The binder covered a mostly helical face of the target, a DUF1642 domain-containing protein, where a hydrophobic patch and an exposed tryptophan were bordered by acidic side chains. All structures and binding outcomes here came from computation, not experiment.

Target sequence: MNKKEIIDELEYNQHPLASSQEEIEWNNALDLAIDIIKEELDEPEKPIVPQYVADYIDSEQYSCSTLSEALDNMDDEKRILDWFYVNPETFAKAWIYGYEVEKEKLYTVELPNHNSDGSIHIILIKTEEGICIDCYSSISYRNLSIAQLTEAEIKKDFDWAWQFAEEVEK

Starting binder, a 72-residue minibinder: NDDEEDEEEKKMLQMVLAILEIPRAMIELRLRRLEQSEDSEEKRKMRRFLKDQQQRANNLIAIVEAAIEELA

Co-folded model of the target and the binder:
Amino acid sequence: MNKKEIIDELEYNQHPLASSQEEIEWNNALDLAIDIIKEELDEPEKPIVPQYVADYIDSEQYSCSTLSEALDNMDDEKRILDWFYVNPETFAKAWIYGYEVEKEKLYTVELPNHNSDGSIHIILIKTEEGICIDCYSSISYRNLSIAQLTEAEIKKDFDWAWQFAEEVEK
Amino acid sequence: NDDEEDEEEKKMLQMVLAILEIPRAMIELRLRRLEQSEDSEEKRKMRRFLKDQQQRANNLIAIVEAAIEELA
């Protein structure tokens, strides 16, 4: 069977009035297959995946699993299985084309300081023992990795300080 | 080179095969989750739909596998 005939079979099997999530996902997979056969898919943007998905893909590929084997092996990995259920196309693209790992958003937290002329920055920092309050005399504290915290790290013991969080940009 | 073109086409078809495995896996997952629910007319309708989709996926995969075999 030649390329044209395979494309015709893929098109024939699509849902022309897809409305459910299942039908839309089916059509998207077949469209991707068609684009590959036509050579119309430019080498694509790598999808962004969570670290635990990246770790799973790397582990399975290191073990020389096929995609089919990796999908079967998910049965023992509830977190991966649940993610795959919501993101099947993204998983496929990550497996085939590679991926970039989702960067967690990082924040700095500077607390109000009523007793200062603005020269002293009261901030949250990460230590070996957890998140602590510390003082810095330079705005450059925002560049320190210990001052760059995730939402989860801040909210664990300093949820009240979340209102002061500013996203680290650029 | 005919051999080089056949090897490139085989790699392309193997990628297509990998893509088709995704809907097959999703259908199997949905069938397993469906069977955990109580029997109902809605469940029976969804089972028929998913079984039909499973057969379509298997047929498409078989078509691509046969095309790969022709290049071997």
């Amino acid at each position: 069977m030649n390329k044209k005939e395979i494309i015709d079979e893929l098109e024939y099997n699509q849902h022309p009035l897809a409305s459910s999530q299942e039908e839309i996902e089916w059509n998207n997979a077949l469209d991707l297959a068609i684009d590959i056969i036509k050579e119309e898919l430019d080498e694509p943007e790598k999808p962004i995946v969570p670290q635990y998905v990246a770790d799973y893909i790397d582990s399975e590929q290191y073990s020389c699993s096929t995609l089919s084997e990796a999908l079967d092996n998910m049965d023992d990995e509830k977190r991966i299985l649940d993610w795959f259920y919501v993101n099947p196309e993204t998983f496929a693209k990550a497996w085939i084309y590679g991926y970039e790992v989702e960067k967690e958003k990082l924040y700095t937290v500077e607390l109000p300081n009523h007793n200062s002329d603005g020269s002293i920055h009261i901030i949250l920092i990460k230590t070996e023992e957890g998140i602590c309050i510390d003082c810095y005399s330079s705005i450059s504290y925002r560049n320190l990795s210990i001052a760059q915290l995730t939402e989860a790290e801040i909210k664990k013991d300093f949820d009240w300080a979340w209102q002061f969080a500013e996203e680290v940009e650029k | 080179n005919d051999d080089e073109e056949d090897e490139e086409e085989k790699k392309m078809l193997q990628m297509v095969l990998a893509i088709l495995e995704i809907p097959r896996a999703m259908i199997e997952l949905r069938l397993r989750r469906l069977e955990q629910s109580e029997d109902s007319e809605e469940k029976r309708k969804m089972r028929r739909f998913l079984k039909d989709q499973q057969q379509r996926a298997n047929n498409l995969i078989a078509i691509v596998e046969a095309a790969i075999e022709e290049l071997a």

The binder's first helix ran from target Ile36 and Ile37 past Phe84 and Tyr85, while its second lay across target Trp26 and the N-terminal region. Every mutation below was in the binder, made on the current lead, which at first was the starting design.

The first variant combined Leu20 to His, Ala25 to Pro and Gln53 to Met, and was predicted to bind far more loosely. No reliable complex emerged. Ala25 had sat against target Leu71 and Phe84, and a mid-helix proline may have distorted that stretch. Gln53 also gave up the group that hydrogen-bonded to target His15, so the cause stayed uncertain.

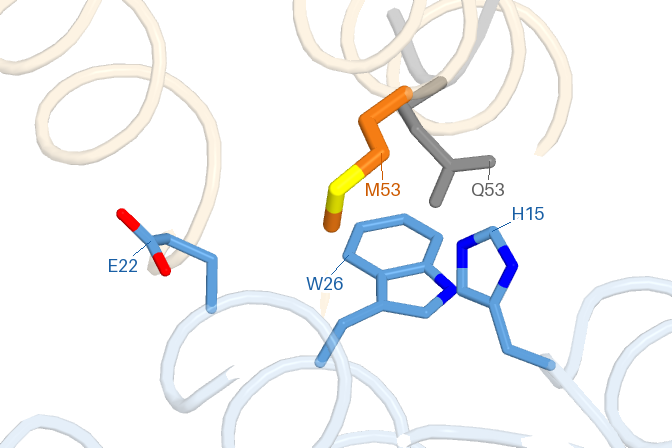
Gln53 to Met near target His15, Glu22 and Trp26, with the old side chain gray, the new one orange and target residues blue. Each close-up shows one of several predicted models, with close polar atoms joined by dashes; the discussion ignores those that don't recur across predictions.

With Met12 to Trp, Ile19 to Asn and Arg56 to Leu, the design performed far worse in the model, which could not place it with confidence. Ile19 had nestled among target Ala29, Leu32 and Ile96, where a polar amide plausibly fitted poorly, though the other mutations could have contributed.

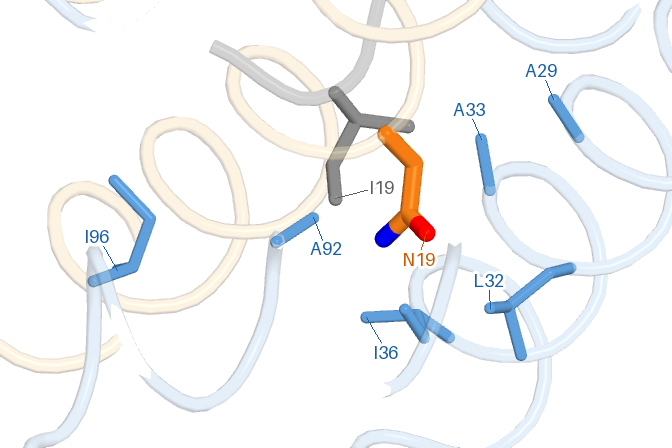
Ile19 to Asn near target Ala29, Leu32 and Ile96.

Met15 to Lys probably boosted affinity, per the model, and this variant became the current lead. Methionine had touched target Ile36, Ile96 and Tyr97, and lysine kept the first two. The contacts did not explain the gain, but lysine's carbon chain can pack while its charge may suit an acidic target.

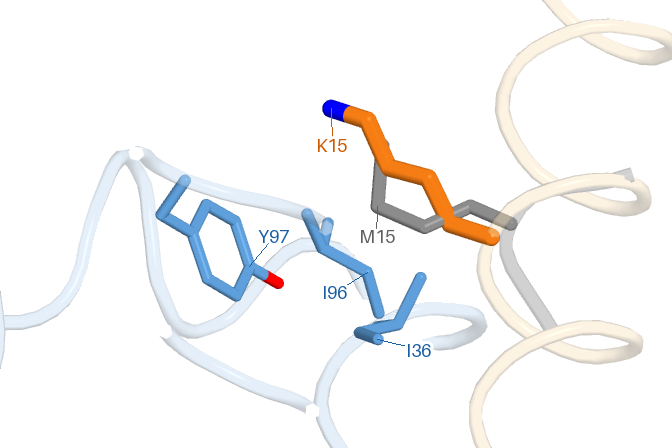
Met15 to Lys beside target Ile36, Ile96 and Tyr97.

Together, Leu29 to Glu, Ala57 to Leu and Leu60 to Phe were expected to lower affinity sharply, and gave no dependable pose. The variant put a charge where Leu29 had met target Leu81 and Tyr85, and enlarged two residues facing target Trp26. Either could have upset the fit.

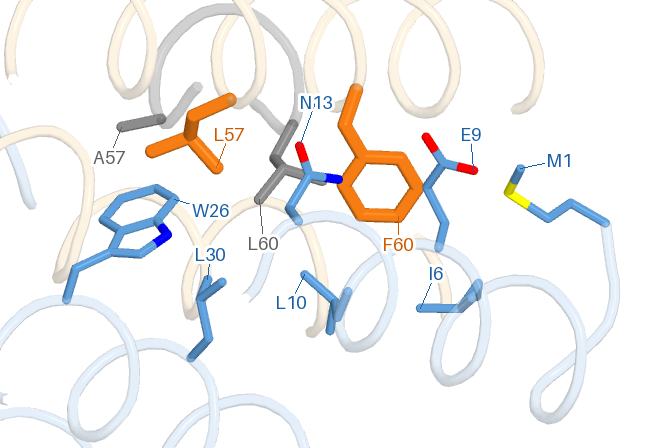
Leu60 to Phe and Ala57 to Leu near target Leu10, Trp26 and Leu30.

Lys15 to Tyr with Ala57 to Glu gave a much looser predicted binder. Tyr15 kept target Ile36 and traded Ile96 for Lys93 and Tyr97, while Glu57 still touched target Trp26. Contacts shifted along the first helix, suggesting a reseating, and the added negative charge may have been unwelcome.

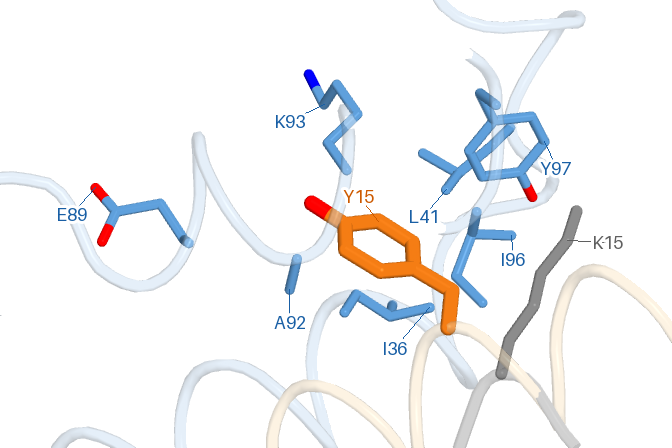
Lys15 to Tyr among target Ile36, Lys93, Ile96 and Tyr97.

The variant with Glu9 to Gln, Leu20 to Ser and Leu29 to Ala fared far worse computationally, with no convincing docked structure. Glu9 and Leu20 had only grazed the target, so lost packing from Leu29 onto target Leu81 and Tyr85 was one suspect. Leu20 might also have supported the binder's own fold.

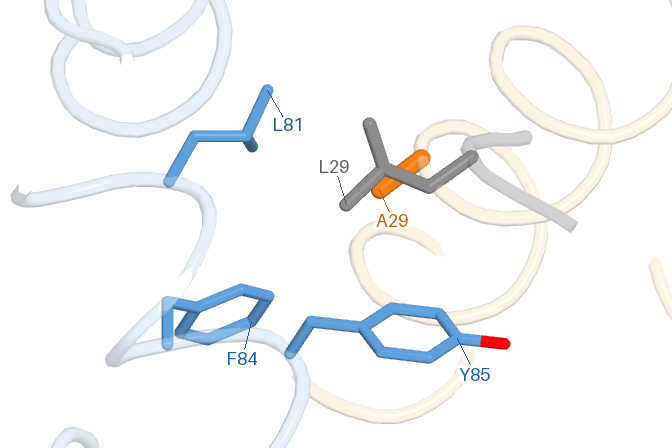
Leu29 to Ala opposite target Leu81, Phe84 and Tyr85.

According to the model, Arg32 to Met, Phe49 to Trp and Arg56 to Gln probably left affinity about unchanged, and were not kept. Trp49 still lay on target Glu22 and Glu23, and Gln56 on target Trp26. Arg32's salt bridge to target Asp75 vanished, so it seemed dispensable.

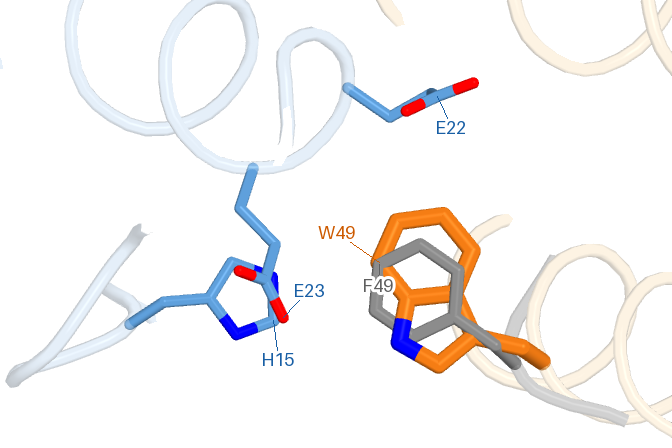
Phe49 to Trp near target His15, Glu22 and Glu23.

Ile22 to Val, Pro23 to Asn and Ile63 to Met were expected to raise affinity, and all went into the current lead. Val22 kept isoleucine's contacts with target Leu67, Leu71, Phe84, Pro88 and Ala92. Asn23 stayed on target Trp26 but left Ala29, and the longer Met63 added target Ile6 to Met1 and Glu9. That extra reach or the removal of a helical proline may have helped, but neither was tested alone.

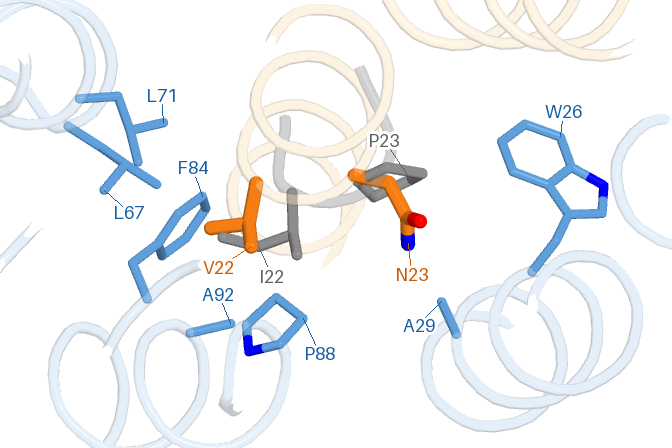
Ile22 to Val and Pro23 to Asn near target Trp26, Leu71 and Phe84.

Arg56 to Tyr was modelled as a looser binder. In this lead, the arginine packed against target Asn13 and Trp26 and hydrogen-bonded to the Asn13 backbone. Tyrosine retained only Trp26, suggesting that a rigid ring could not replace the flexible polar chain.

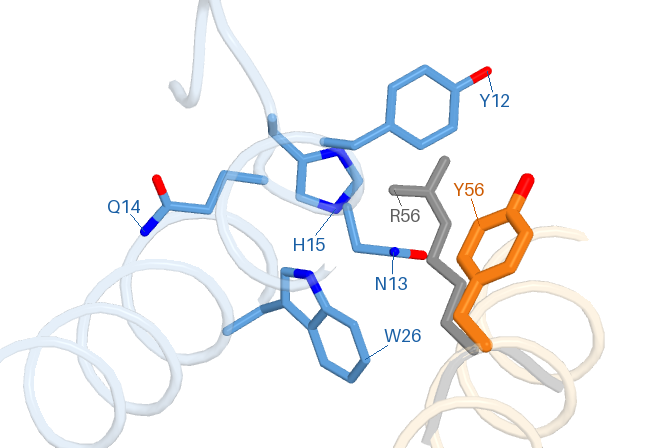
Arg56 to Tyr near target Asn13 and Trp26.

Combining Lys15 to Val, Leu29 to Asn and Arg33 to Leu worsened predicted performance against the target. Val15 lost target Ile36, and Asn29 lost target Leu81 while gaining a hydrogen bond to Tyr85. Leu33 kept neither arginine's salt bridge to target Asp82 nor its contact with Tyr85. The new polar bonding apparently did not repay these losses.

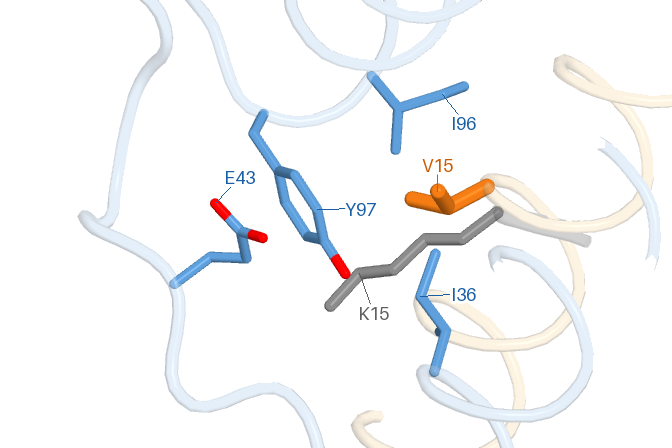
Lys15 to Val near target Ile36, Ile96 and Tyr97.

Leu29 to Val probably made little difference to computed affinity, so the leucine stayed. Both side chains rested on target Leu81 and Tyr85, suggesting that a smaller branched hydrophobe was enough.

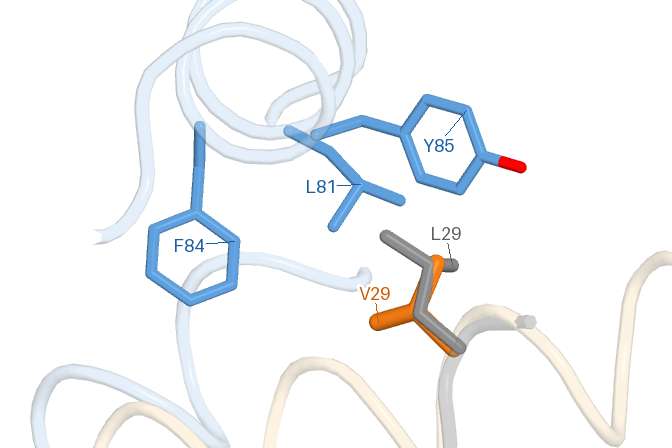
Leu29 to Val against target Leu81 and Tyr85.

Ile19 to Val with Met26 to Gln was expected to strengthen binding, and the pair was carried forward. Val19 kept target Leu32 but dropped Ala29 and Ala33. Gln26 still lay against target Phe84 and Pro88, and replaced packing on Tyr85 with a hydrogen bond to its backbone. Binder Arg30 also regained a salt bridge to target Glu22. These polar links may have explained the gain, though the two mutations were never separated.

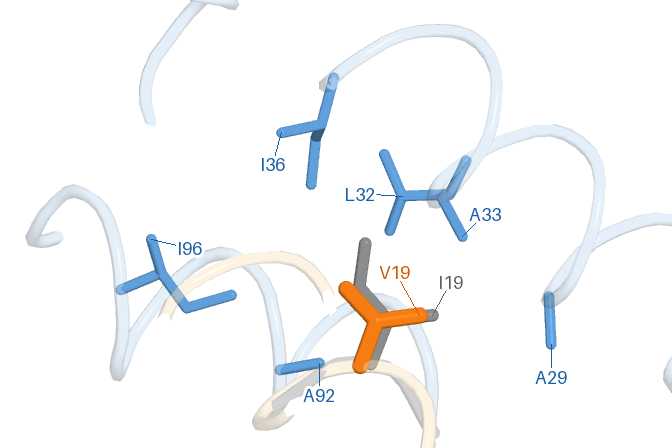
Ile19 to Val near target Ala29, Leu32 and Ala33.

Glu21 to Tyr plus Leu60 to Trp was predicted to bind far more weakly than the current lead. Position 21 went from skimming the target to packing on its Leu67. Trp60 kept target Leu10, Asn13, Trp26 and Leu30 but lost Glu9, and binder Ala57 came off Trp26. The bulky indole may have pushed the second helix out of position.

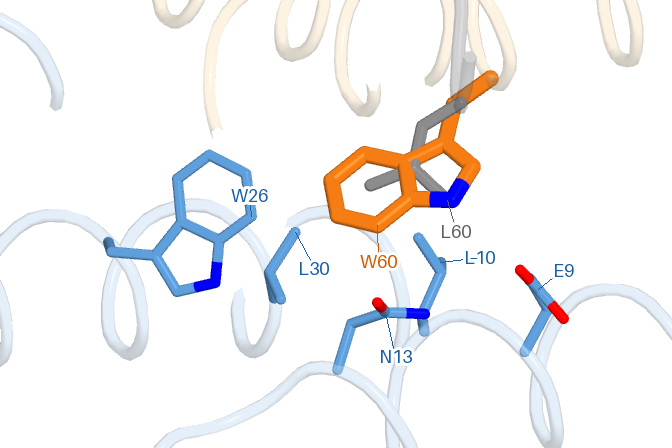
Leu60 to Trp among target Glu9, Leu10, Asn13, Trp26 and Leu30.

In the model, the variant carrying Val22 to Ala, Arg33 to Tyr and Met63 to Asn did much worse. Ala22 reached only target Phe84, probably leaving valine's pocket underfilled. Tyr33 stayed on target Tyr85 without the Asp82 salt bridge, and Asn63 lost target Ile6 while hydrogen-bonding to Glu9.

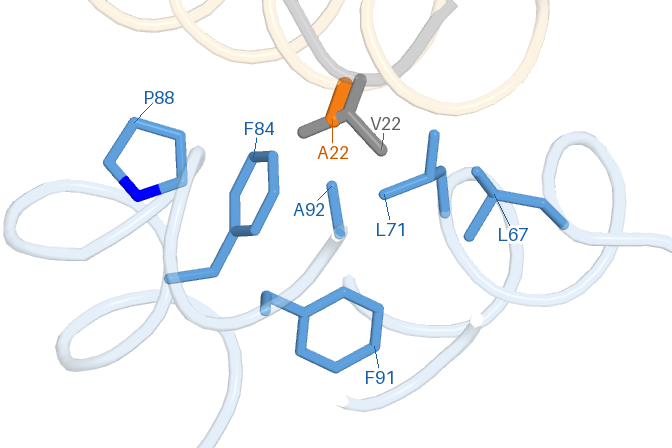
Val22 to Ala near target Leu67, Leu71, Phe84, Pro88 and Ala92.

Ala18 to Gly with Arg33 to Tyr probably left modelled affinity where it was, and was not adopted. Gly18 lost target Ile96, and Tyr33 again kept target Tyr85 but not Asp82. That tolerance pointed to position 22 or 63 as the likelier source of the previous loss.

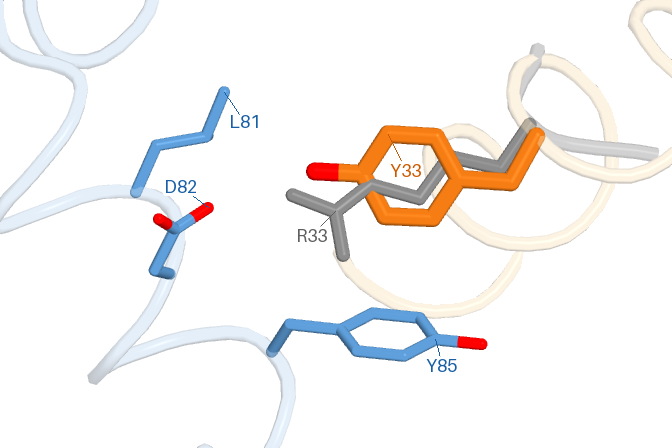
Arg33 to Tyr near target Asp82 and Tyr85.

Met12 to Phe and Ala57 to Phe were expected to cut affinity steeply. Phe12 abandoned target Lys3, Ile36 and Ile37 for Glu39. Phe57 touched target Trp26, but binder Asn23 and Ile27 no longer did, suggesting that the ring crowded them out.

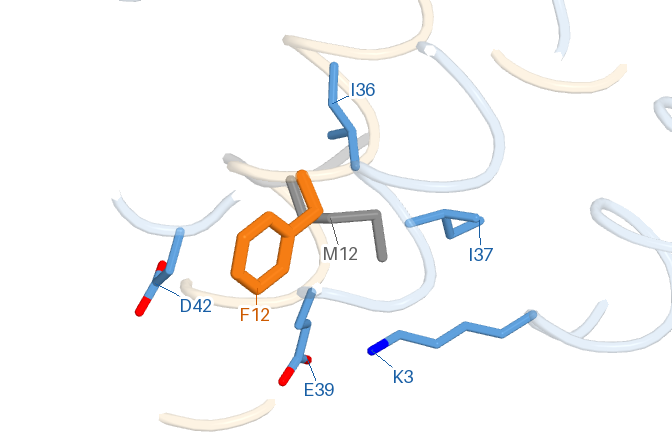
Met12 to Phe near target Lys3, Ile36, Ile37 and Glu39.

The best design therefore carried Met15 to Lys, Ile19 to Val, Ile22 to Val, Pro23 to Asn, Met26 to Gln and Ile63 to Met. It was predicted to bind far better than the start, with a confidently modelled interface.

Final binder: NDDEEDEEEKKMLQKVLAVLEVNRAQIELRLRRLEQSEDSEEKRKMRRFLKDQQQRANNLIAMVEAAIEELA

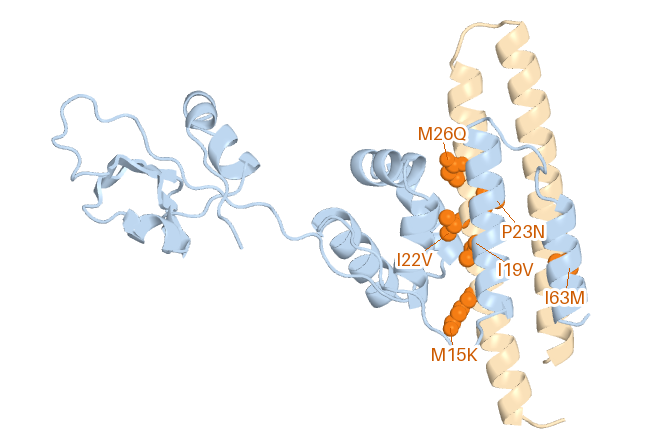
The final complex, with the target pale blue, the binder pale orange and side chains that differ from the start as orange spheres.

Overall, the predictions favored modest aliphatic side chains on the hydrophobic surface. These were binder Met12 and Val16 on target Ile36 and Ile37, Val19 on target Leu32, Val22 in the pocket around target Leu71 and Phe84, and Leu or Val at 29 on target Leu81 and Tyr85. On the second helix, they favored Ala57 and Leu60 against target Trp26, with Met63 reaching target Ile6. Flexible polar side chains suited binder positions 15 (Lys), 26 (Gln) and 56 (Arg), the last two bonding to target backbone. Arg30 paired with target Glu22 and Glu25, while the salt bridges from Arg32 and Arg33 looked optional.

The predictions disfavored tyrosine at binder position 56. On less certain evidence from combined mutations, they also argued against aromatics at 12 or 60, anything larger at 57, proline at 25, asparagine at 19, alanine at 22, and very small or polar residues at 29.